Engineer: The target is the carrier domain of the non-reducing polyketide synthase sor2 from Hypocrea jecorina, and the binder is an antibody Fv.

Target: EELWLRLRPVLADISGLEPEEIQPTDALADIGIDSLMGMEMAREVETTFNCTVEQSELLSIVDVPGILKFLQSTL

Starting Fv: VH: QVQLQESGPGLVKPSETLSLTCTVSGFSVSDYFLHWVRQAPGKGLEWLGVILRGGRTYYNTPFTSRLTISVDTSKNQFSLKLSSVTAADTAVYYCARQRSAYIDHWGQGTLVTVSS VL: EIVLTQSPDFQSVTPKEKVTITCRASQSVRKLLHWYQQKPDQSPKLLIKHISTLESGIPSRFSGSGSGTDFTLTINSLEAEDAATYYCQQGAHPPLTFGQGTKLEIK

Predicted starting complex, target first:
Amino acid sequence: EELWLRLRPVLADISGLEPEEIQPTDALADIGIDSLMGMEMAREVETTFNCTVEQSELLSIVDVPGILKFLQSTL
Amino acid sequence: QVQLQESGPGLVKPSETLSLTCTVSGFSVSDYFLHWVRQAPGKGLEWLGVILRGGRTYYNTPFTSRLTISVDTSKNQFSLKLSSVTAADTAVYYCARQRSAYIDHWGQGTLVTVSS
Amino acid sequence: EIVLTQSPDFQSVTPKEKVTITCRASQSVRKLLHWYQQKPDQSPKLLIKHISTLESGIPSRFSGSGSGTDFTLTINSLEAEDAATYYCQQGAHPPLTFGQGTKLEIK
């Protein structure tokens, strides 16, 4: 879907993985995105999707479905 | 060849500011997460904080009021300032580079002694 | 804050023995658990990343295993040069934390 197509390159850039190595069902920790990388990912999501990610939202987002759900509810 | 090298005064007086510089080669300070970690004599490793590629910093809770990490991209260096030091801040200080989710290179460390 | 508790704190070992070091996390760190080796008077060196992946140049006698909260570093057939302190480290939850260390000495 449209949000996934825009999100996947961001995750690939942050993780260093090829886009096809990332699935829309992945946990961030399982694709090697640690807490510090997650904070940088949030900045890239904010700029890519022109949105604001509060710290409380960041702490609760631990997988790709969570990011997509956040984007769907915020955009 | 990736290298990190700490430099700065080895002796700092109590209440003053500890200031260290990490000079790197083989990579750009703008491309990696860059950490400071310390180790008191005979003790384990203590994470102090990190500066991310965009310049944002995160500090370990006990240090949030005293610690500043900054980067100088023109000199390919990043630095640590720790204010109001006490004897408890005596330690070997390491700079380190994070690649992906792990620290892959460490500096050789520099001992800083806080003493009158 | 996630506490990493290593066991044992110290072990005197004989060359060629199998050595096992454990690391227990106070909550799940998933696969974001890494091991570092620190030889006397040296800086730490990355040994194993993501639980079980050896860093380039690390001898195959080192291996890692575990998941979630319980992790193990194994040295199959210890060599004298392996005398060092070993630390586990997690980055899953800020702040980044290290285990207290396990010191191996050669007997």

Where do they meet?

Analyst: On a patch of helices and loops, where target Leu36, Met37 and Met39 lie among acidic Asp30, Asp34 and Glu40. Numbering is sequential along each chain. All structures and binding outcomes here are computed rather than measured.

Engineer: The starting Fv is our template. What about heavy-chain Val50Trp with light-chain Leu32Tyr? The valine touches target Leu36, and the leucine target Ala29, Gly32 and Asp34.

Analyst: The mutant ranks lower. It has no reliable pose, so crowding by either larger ring is only a guess.

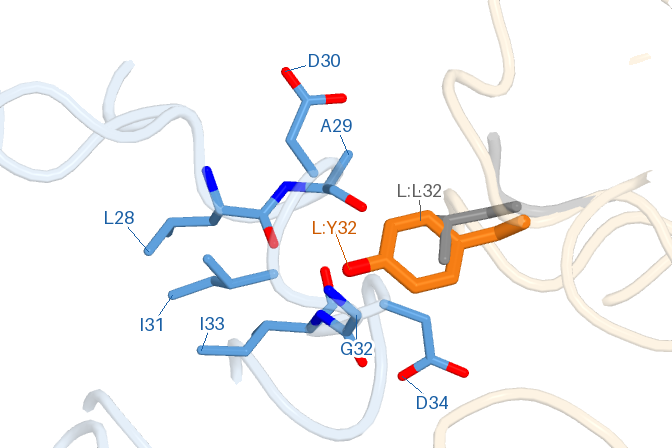
Light-chain Leu32Tyr is overlaid on the template's pose near target Ala29, Gly32 and Asp34, with the old side chain gray, the new orange and the target blue. The close-ups each come from a single predicted structure, whose polar contacts are dashed; the text follows the consensus of the predictions, so the two can differ.

Engineer: And heavy-chain Phe33Leu with Ala101Gly? The phenylalanine rests against target Leu36, Met37 and Glu40, the alanine against Asp34.

Analyst: The pair is predicted to improve binding greatly and becomes the template. Leucine keeps those contacts, glycine only grazes the target, and heavy-chain Arg53 gains hydrogen bonds to target Ile14 and Glu40. Smaller side chains may allow closer seating, though neither mutation is isolated.

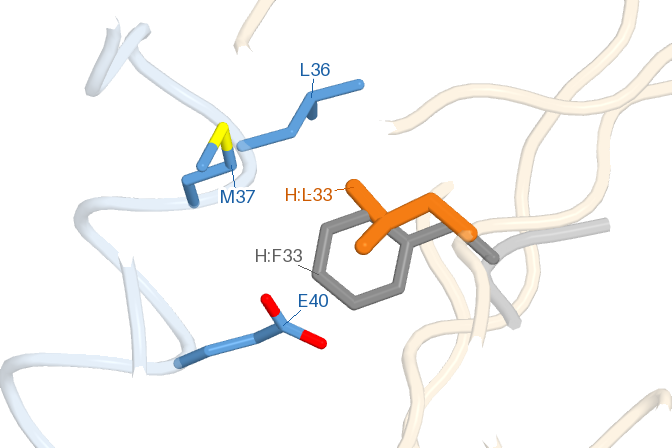
Heavy-chain Phe33Leu appears beside target Leu36, Met37 and Glu40.

Engineer: Heavy-chain Leu52 now lies against target Glu40. What does Leu52Ile do?

Analyst: It is predicted to be deleterious. Isoleucine still meets Glu40, but light-chain Arg30 loses its contact with target Val62. Branching nearer the backbone may shift the fit.

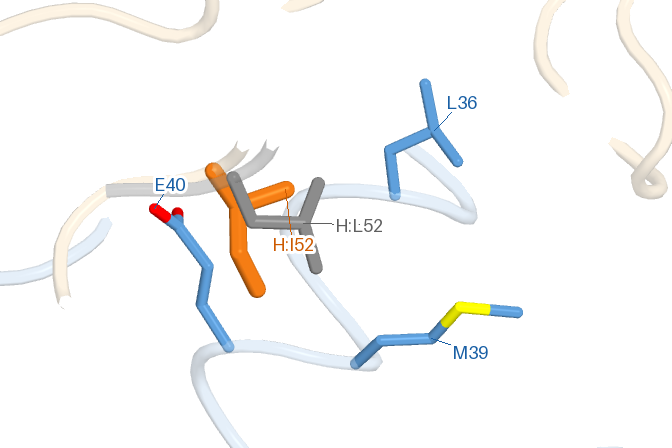
Heavy-chain Leu52Ile is shown with target Leu36, Met39 and Glu40.

Engineer: What about heavy-chain Leu33Asp, where leucine meets target Leu36, Met37 and Glu40?

Analyst: It ranks far lower, with no dependable pose. A carboxylate probably suits neither the hydrophobic pair nor the acidic Glu40.

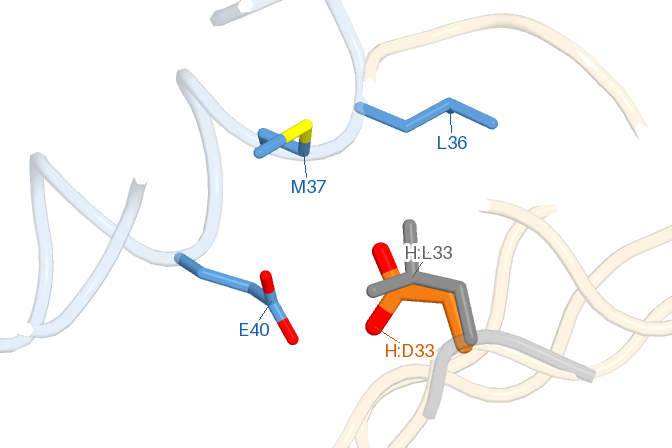
Heavy-chain Leu33Asp is overlaid on the template's pose beside target Leu36, Met37 and Glu40.

Engineer: Take heavy-chain Arg53Gly with light-chain Arg30Phe. Arg53 forms a salt bridge with target Glu40 and a hydrogen bond to Ile14's backbone, while Arg30 touches target Val62.

Analyst: This is predicted to be severely damaging, and its placement is uncertain. Losing Arg53's polar contacts is a plausible cause, but the light-chain mutation may contribute.

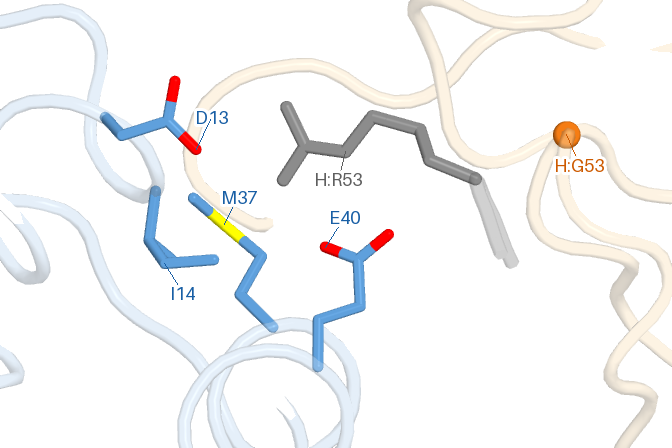
Heavy-chain Arg53Gly is superimposed on the template's pose near target Asp13, Ile14 and Glu40.

Engineer: Heavy-chain Arg56 sits against target Arg43. How does Arg56Thr fare?

Analyst: It is predicted to be beneficial and joins the template. Threonine makes no lasting target contact, so the gain likely comes from removing repulsion between two positive charges.

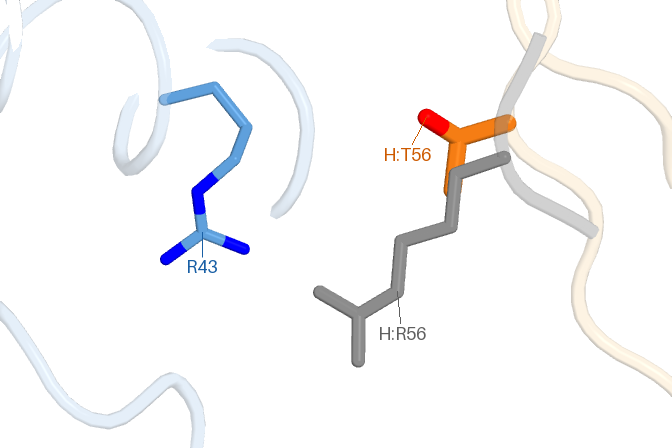
Heavy-chain Arg56Thr appears with target Arg43.

Engineer: And heavy-chain Ser100Thr with Gly101Ala? Both old residues skim target Gly32 and Met37, and the glycine also Asp34.

Analyst: The mutant ranks far higher and becomes the template. Threonine and the alanine backbone both hydrogen-bond to target Gly32's backbone, alanine rests against Gly32 and Asp34, and heavy-chain Arg99 bonds to target Ile14's backbone. Together they probably steady this CDR-H3 loop. Alanine's return also suggests that the earlier gain did not require glycine.

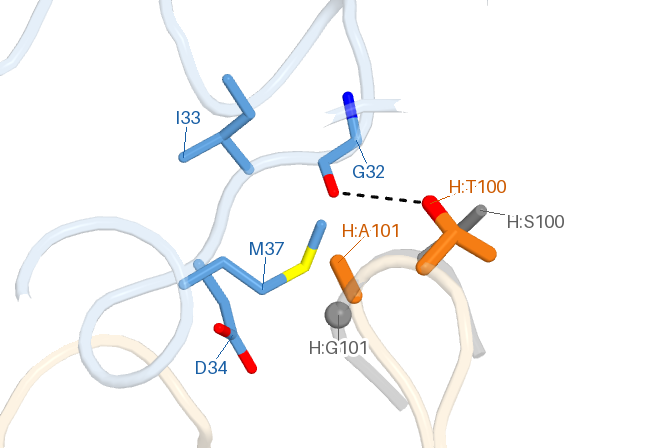
Heavy-chain Ser100Thr and Gly101Ala are shown with target Gly32, Asp34 and Met37.

Engineer: Light-chain Gly91 hydrogen-bonds through its backbone to target Ser35. What happens with Gly91His?

Analyst: It is predicted to impair binding sharply. Histidine bonds to target Asp34 instead, and light-chain Ala92 picks up a backbone bond to Ser35. The added bulk seemingly disrupts a close backbone pairing that these new bonds cannot replace.

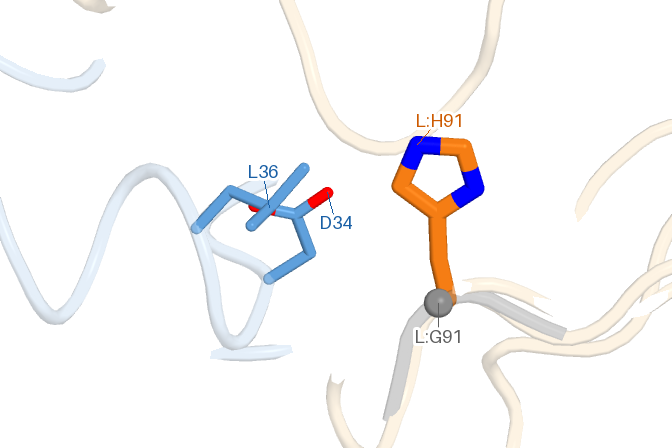
Light-chain Gly91His appears beside target Asp34 and Leu36.

Engineer: How about heavy-chain Tyr58Phe, where tyrosine leans on target Met39?

Analyst: It is predicted to be neutral, so the template keeps tyrosine. Phenylalanine holds the same contact, suggesting the hydroxyl adds little.

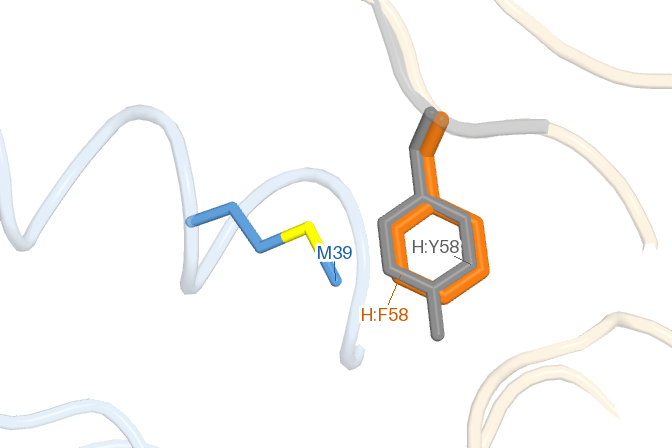
Heavy-chain Tyr58Phe is shown with target Met39.

Engineer: Light-chain Ala92 just brushes target Ser35. What of Ala92Pro?

Analyst: It ranks far lower. Proline grazes target Asp34, and despite new salt bridges elsewhere, heavy-chain Gln98 loses its hydrogen bond to Asp34, while heavy-chain Arg53 and Arg99 lose theirs to target Ile14. Proline's constrained backbone may reposition the whole interface.

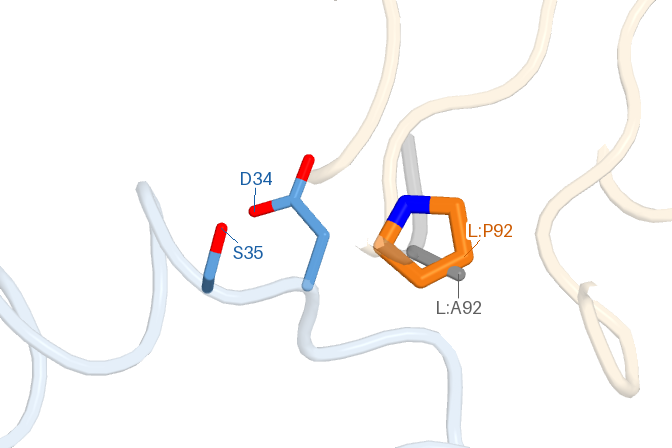
Light-chain Ala92Pro appears near target Asp34 and Ser35, with the template overlaid on the mutant's pose.

Engineer: Consider light-chain Lys31Leu with Gly91Ser. The lysine forms a salt bridge with target Asp30, and the glycine bonds to target Ser35.

Analyst: The combination is predicted to be deleterious. Leucine touches target Ala29 and Asp30 without the charge pairing, while serine keeps the Ser35 bonds and meets Asp34. The lost salt bridge or serine's extra bulk could be responsible.

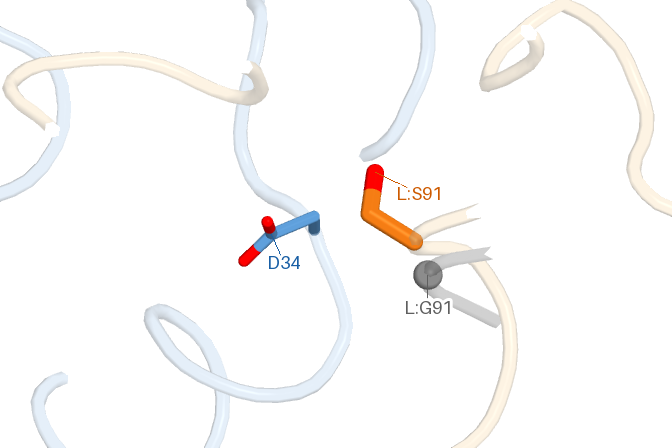
Light-chain Gly91Ser is shown beside target Asp34.

Engineer: Suppose light-chain Gly91Ser, at target Ser35, comes with heavy-chain Tyr58Arg, replacing the ring on target Met39?

Analyst: That ranks far lower, and no trustworthy pose emerges. Arginine may be a poor partner for methionine, but the serine shares suspicion.

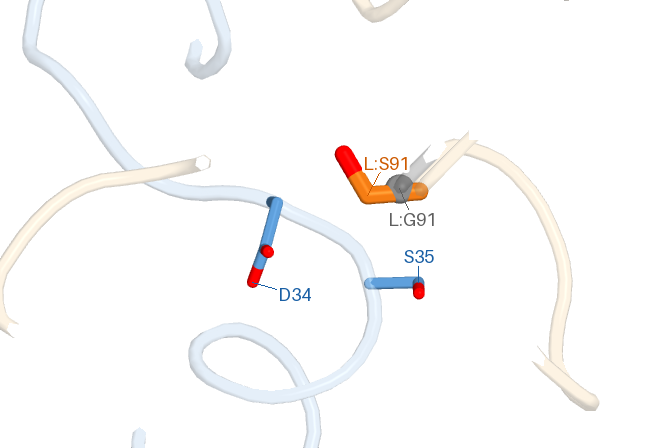
Light-chain Gly91Ser appears with target Asp34 and Ser35.

Engineer: Heavy-chain Thr100 hydrogen-bonds to target Gly32. What does Thr100Glu do?

Analyst: It is predicted to be highly damaging. Glutamate only skims target Gly32 and Met37, both heavy-chain bonds to Gly32 vanish, and heavy-chain Arg99 releases target Ile14. A long, negative side chain probably fits poorly on this acidic surface, and cannot donate threonine's hydrogen bond.

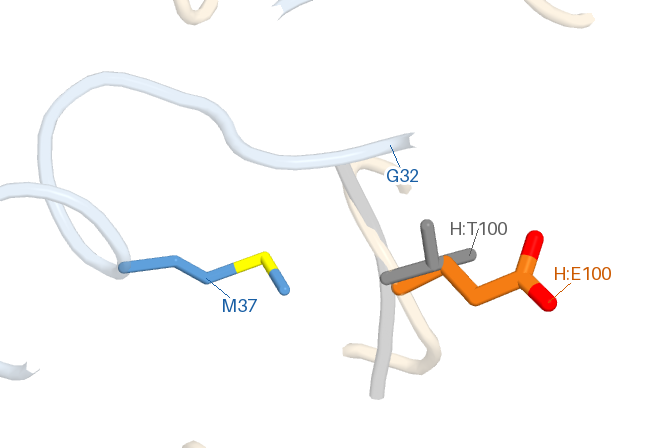
Heavy-chain Thr100Glu is shown near target Gly32 and Met37.

Engineer: And light-chain Arg30Tyr with Ala92Tyr? The arginine contacts target Val62, and the alanine grazes target Ser35.

Analyst: They are predicted to impair binding. Tyr30 finds no stable contact, and Tyr92 only brushes target Ser35, Leu59 and Val62. The rings apparently add bulk without useful packing.

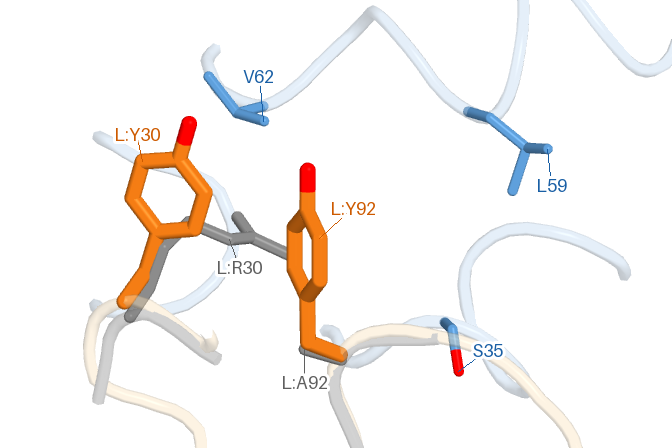
Light-chain Arg30Tyr and Ala92Tyr appear with target Ser35, Leu59 and Val62.

Engineer: What about heavy-chain Leu33Asn with light-chain Arg30Phe? The leucine covers target Leu36, Met37 and Glu40, and the arginine target Val62.

Analyst: The mutant ranks far lower and cannot be placed reliably. Like aspartate, polar asparagine may suit that hydrophobic patch poorly, although Arg30Phe is never assessed alone.

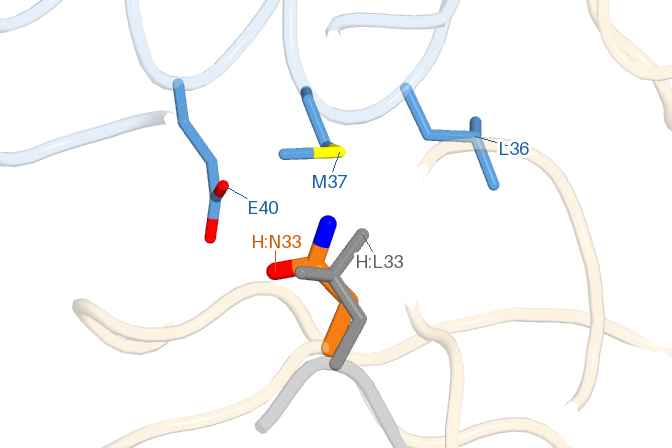
Heavy-chain Leu33Asn is overlaid on the template's pose near target Leu36, Met37 and Glu40.

Engineer: Which design ranks highest overall?

Analyst: The template carrying heavy-chain Phe33Leu, Arg56Thr and Ser100Thr, with Ala101 restored. It ranks far above the start, and its interface is confidently predicted.

Its sequence: VH: QVQLQESGPGLVKPSETLSLTCTVSGFSVSDYLLHWVRQAPGKGLEWLGVILRGGTTYYNTPFTSRLTISVDTSKNQFSLKLSSVTAADTAVYYCARQRTAYIDHWGQGTLVTVSS VL: EIVLTQSPDFQSVTPKEKVTITCRASQSVRKLLHWYQQKPDQSPKLLIKHISTLESGIPSRFSGSGSGTDFTLTINSLEAEDAATYYCQQGAHPPLTFGQGTKLEIK

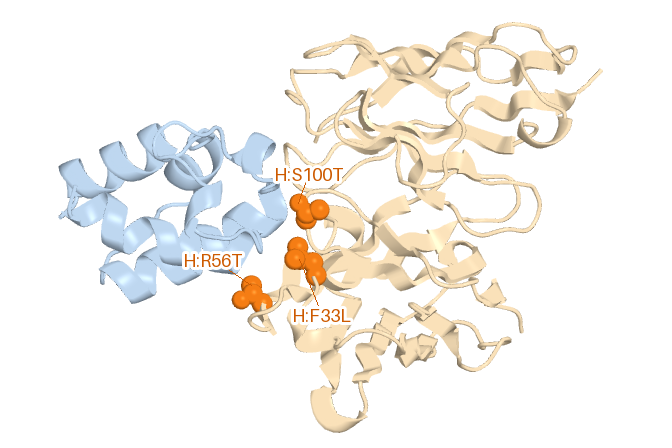
The whole complex shows the target in pale blue, the binder in pale orange and side chains differing from the start as orange spheres.

Engineer: So what does this target want from a binder?

Analyst: In the heavy chain, the predictions favor hydrophobic leucine at 33 against target Leu36 and Met37, leucine over isoleucine at 52, and an aromatic ring at 58 on target Met39. Around these, they favor heavy-chain Arg53 pairing with target Glu40, and compact Thr100 and Ala101 hydrogen-bonding to target Gly32. In the light chain, they favor Gly91 against target Ser35 and probably Lys31 beside target Asp30, though several of these preferences rest on paired mutations.

They argue against positive charge facing target Arg43, acidic residues at heavy-chain 33 or 100, bulk at light-chain 91 and proline at light-chain 92.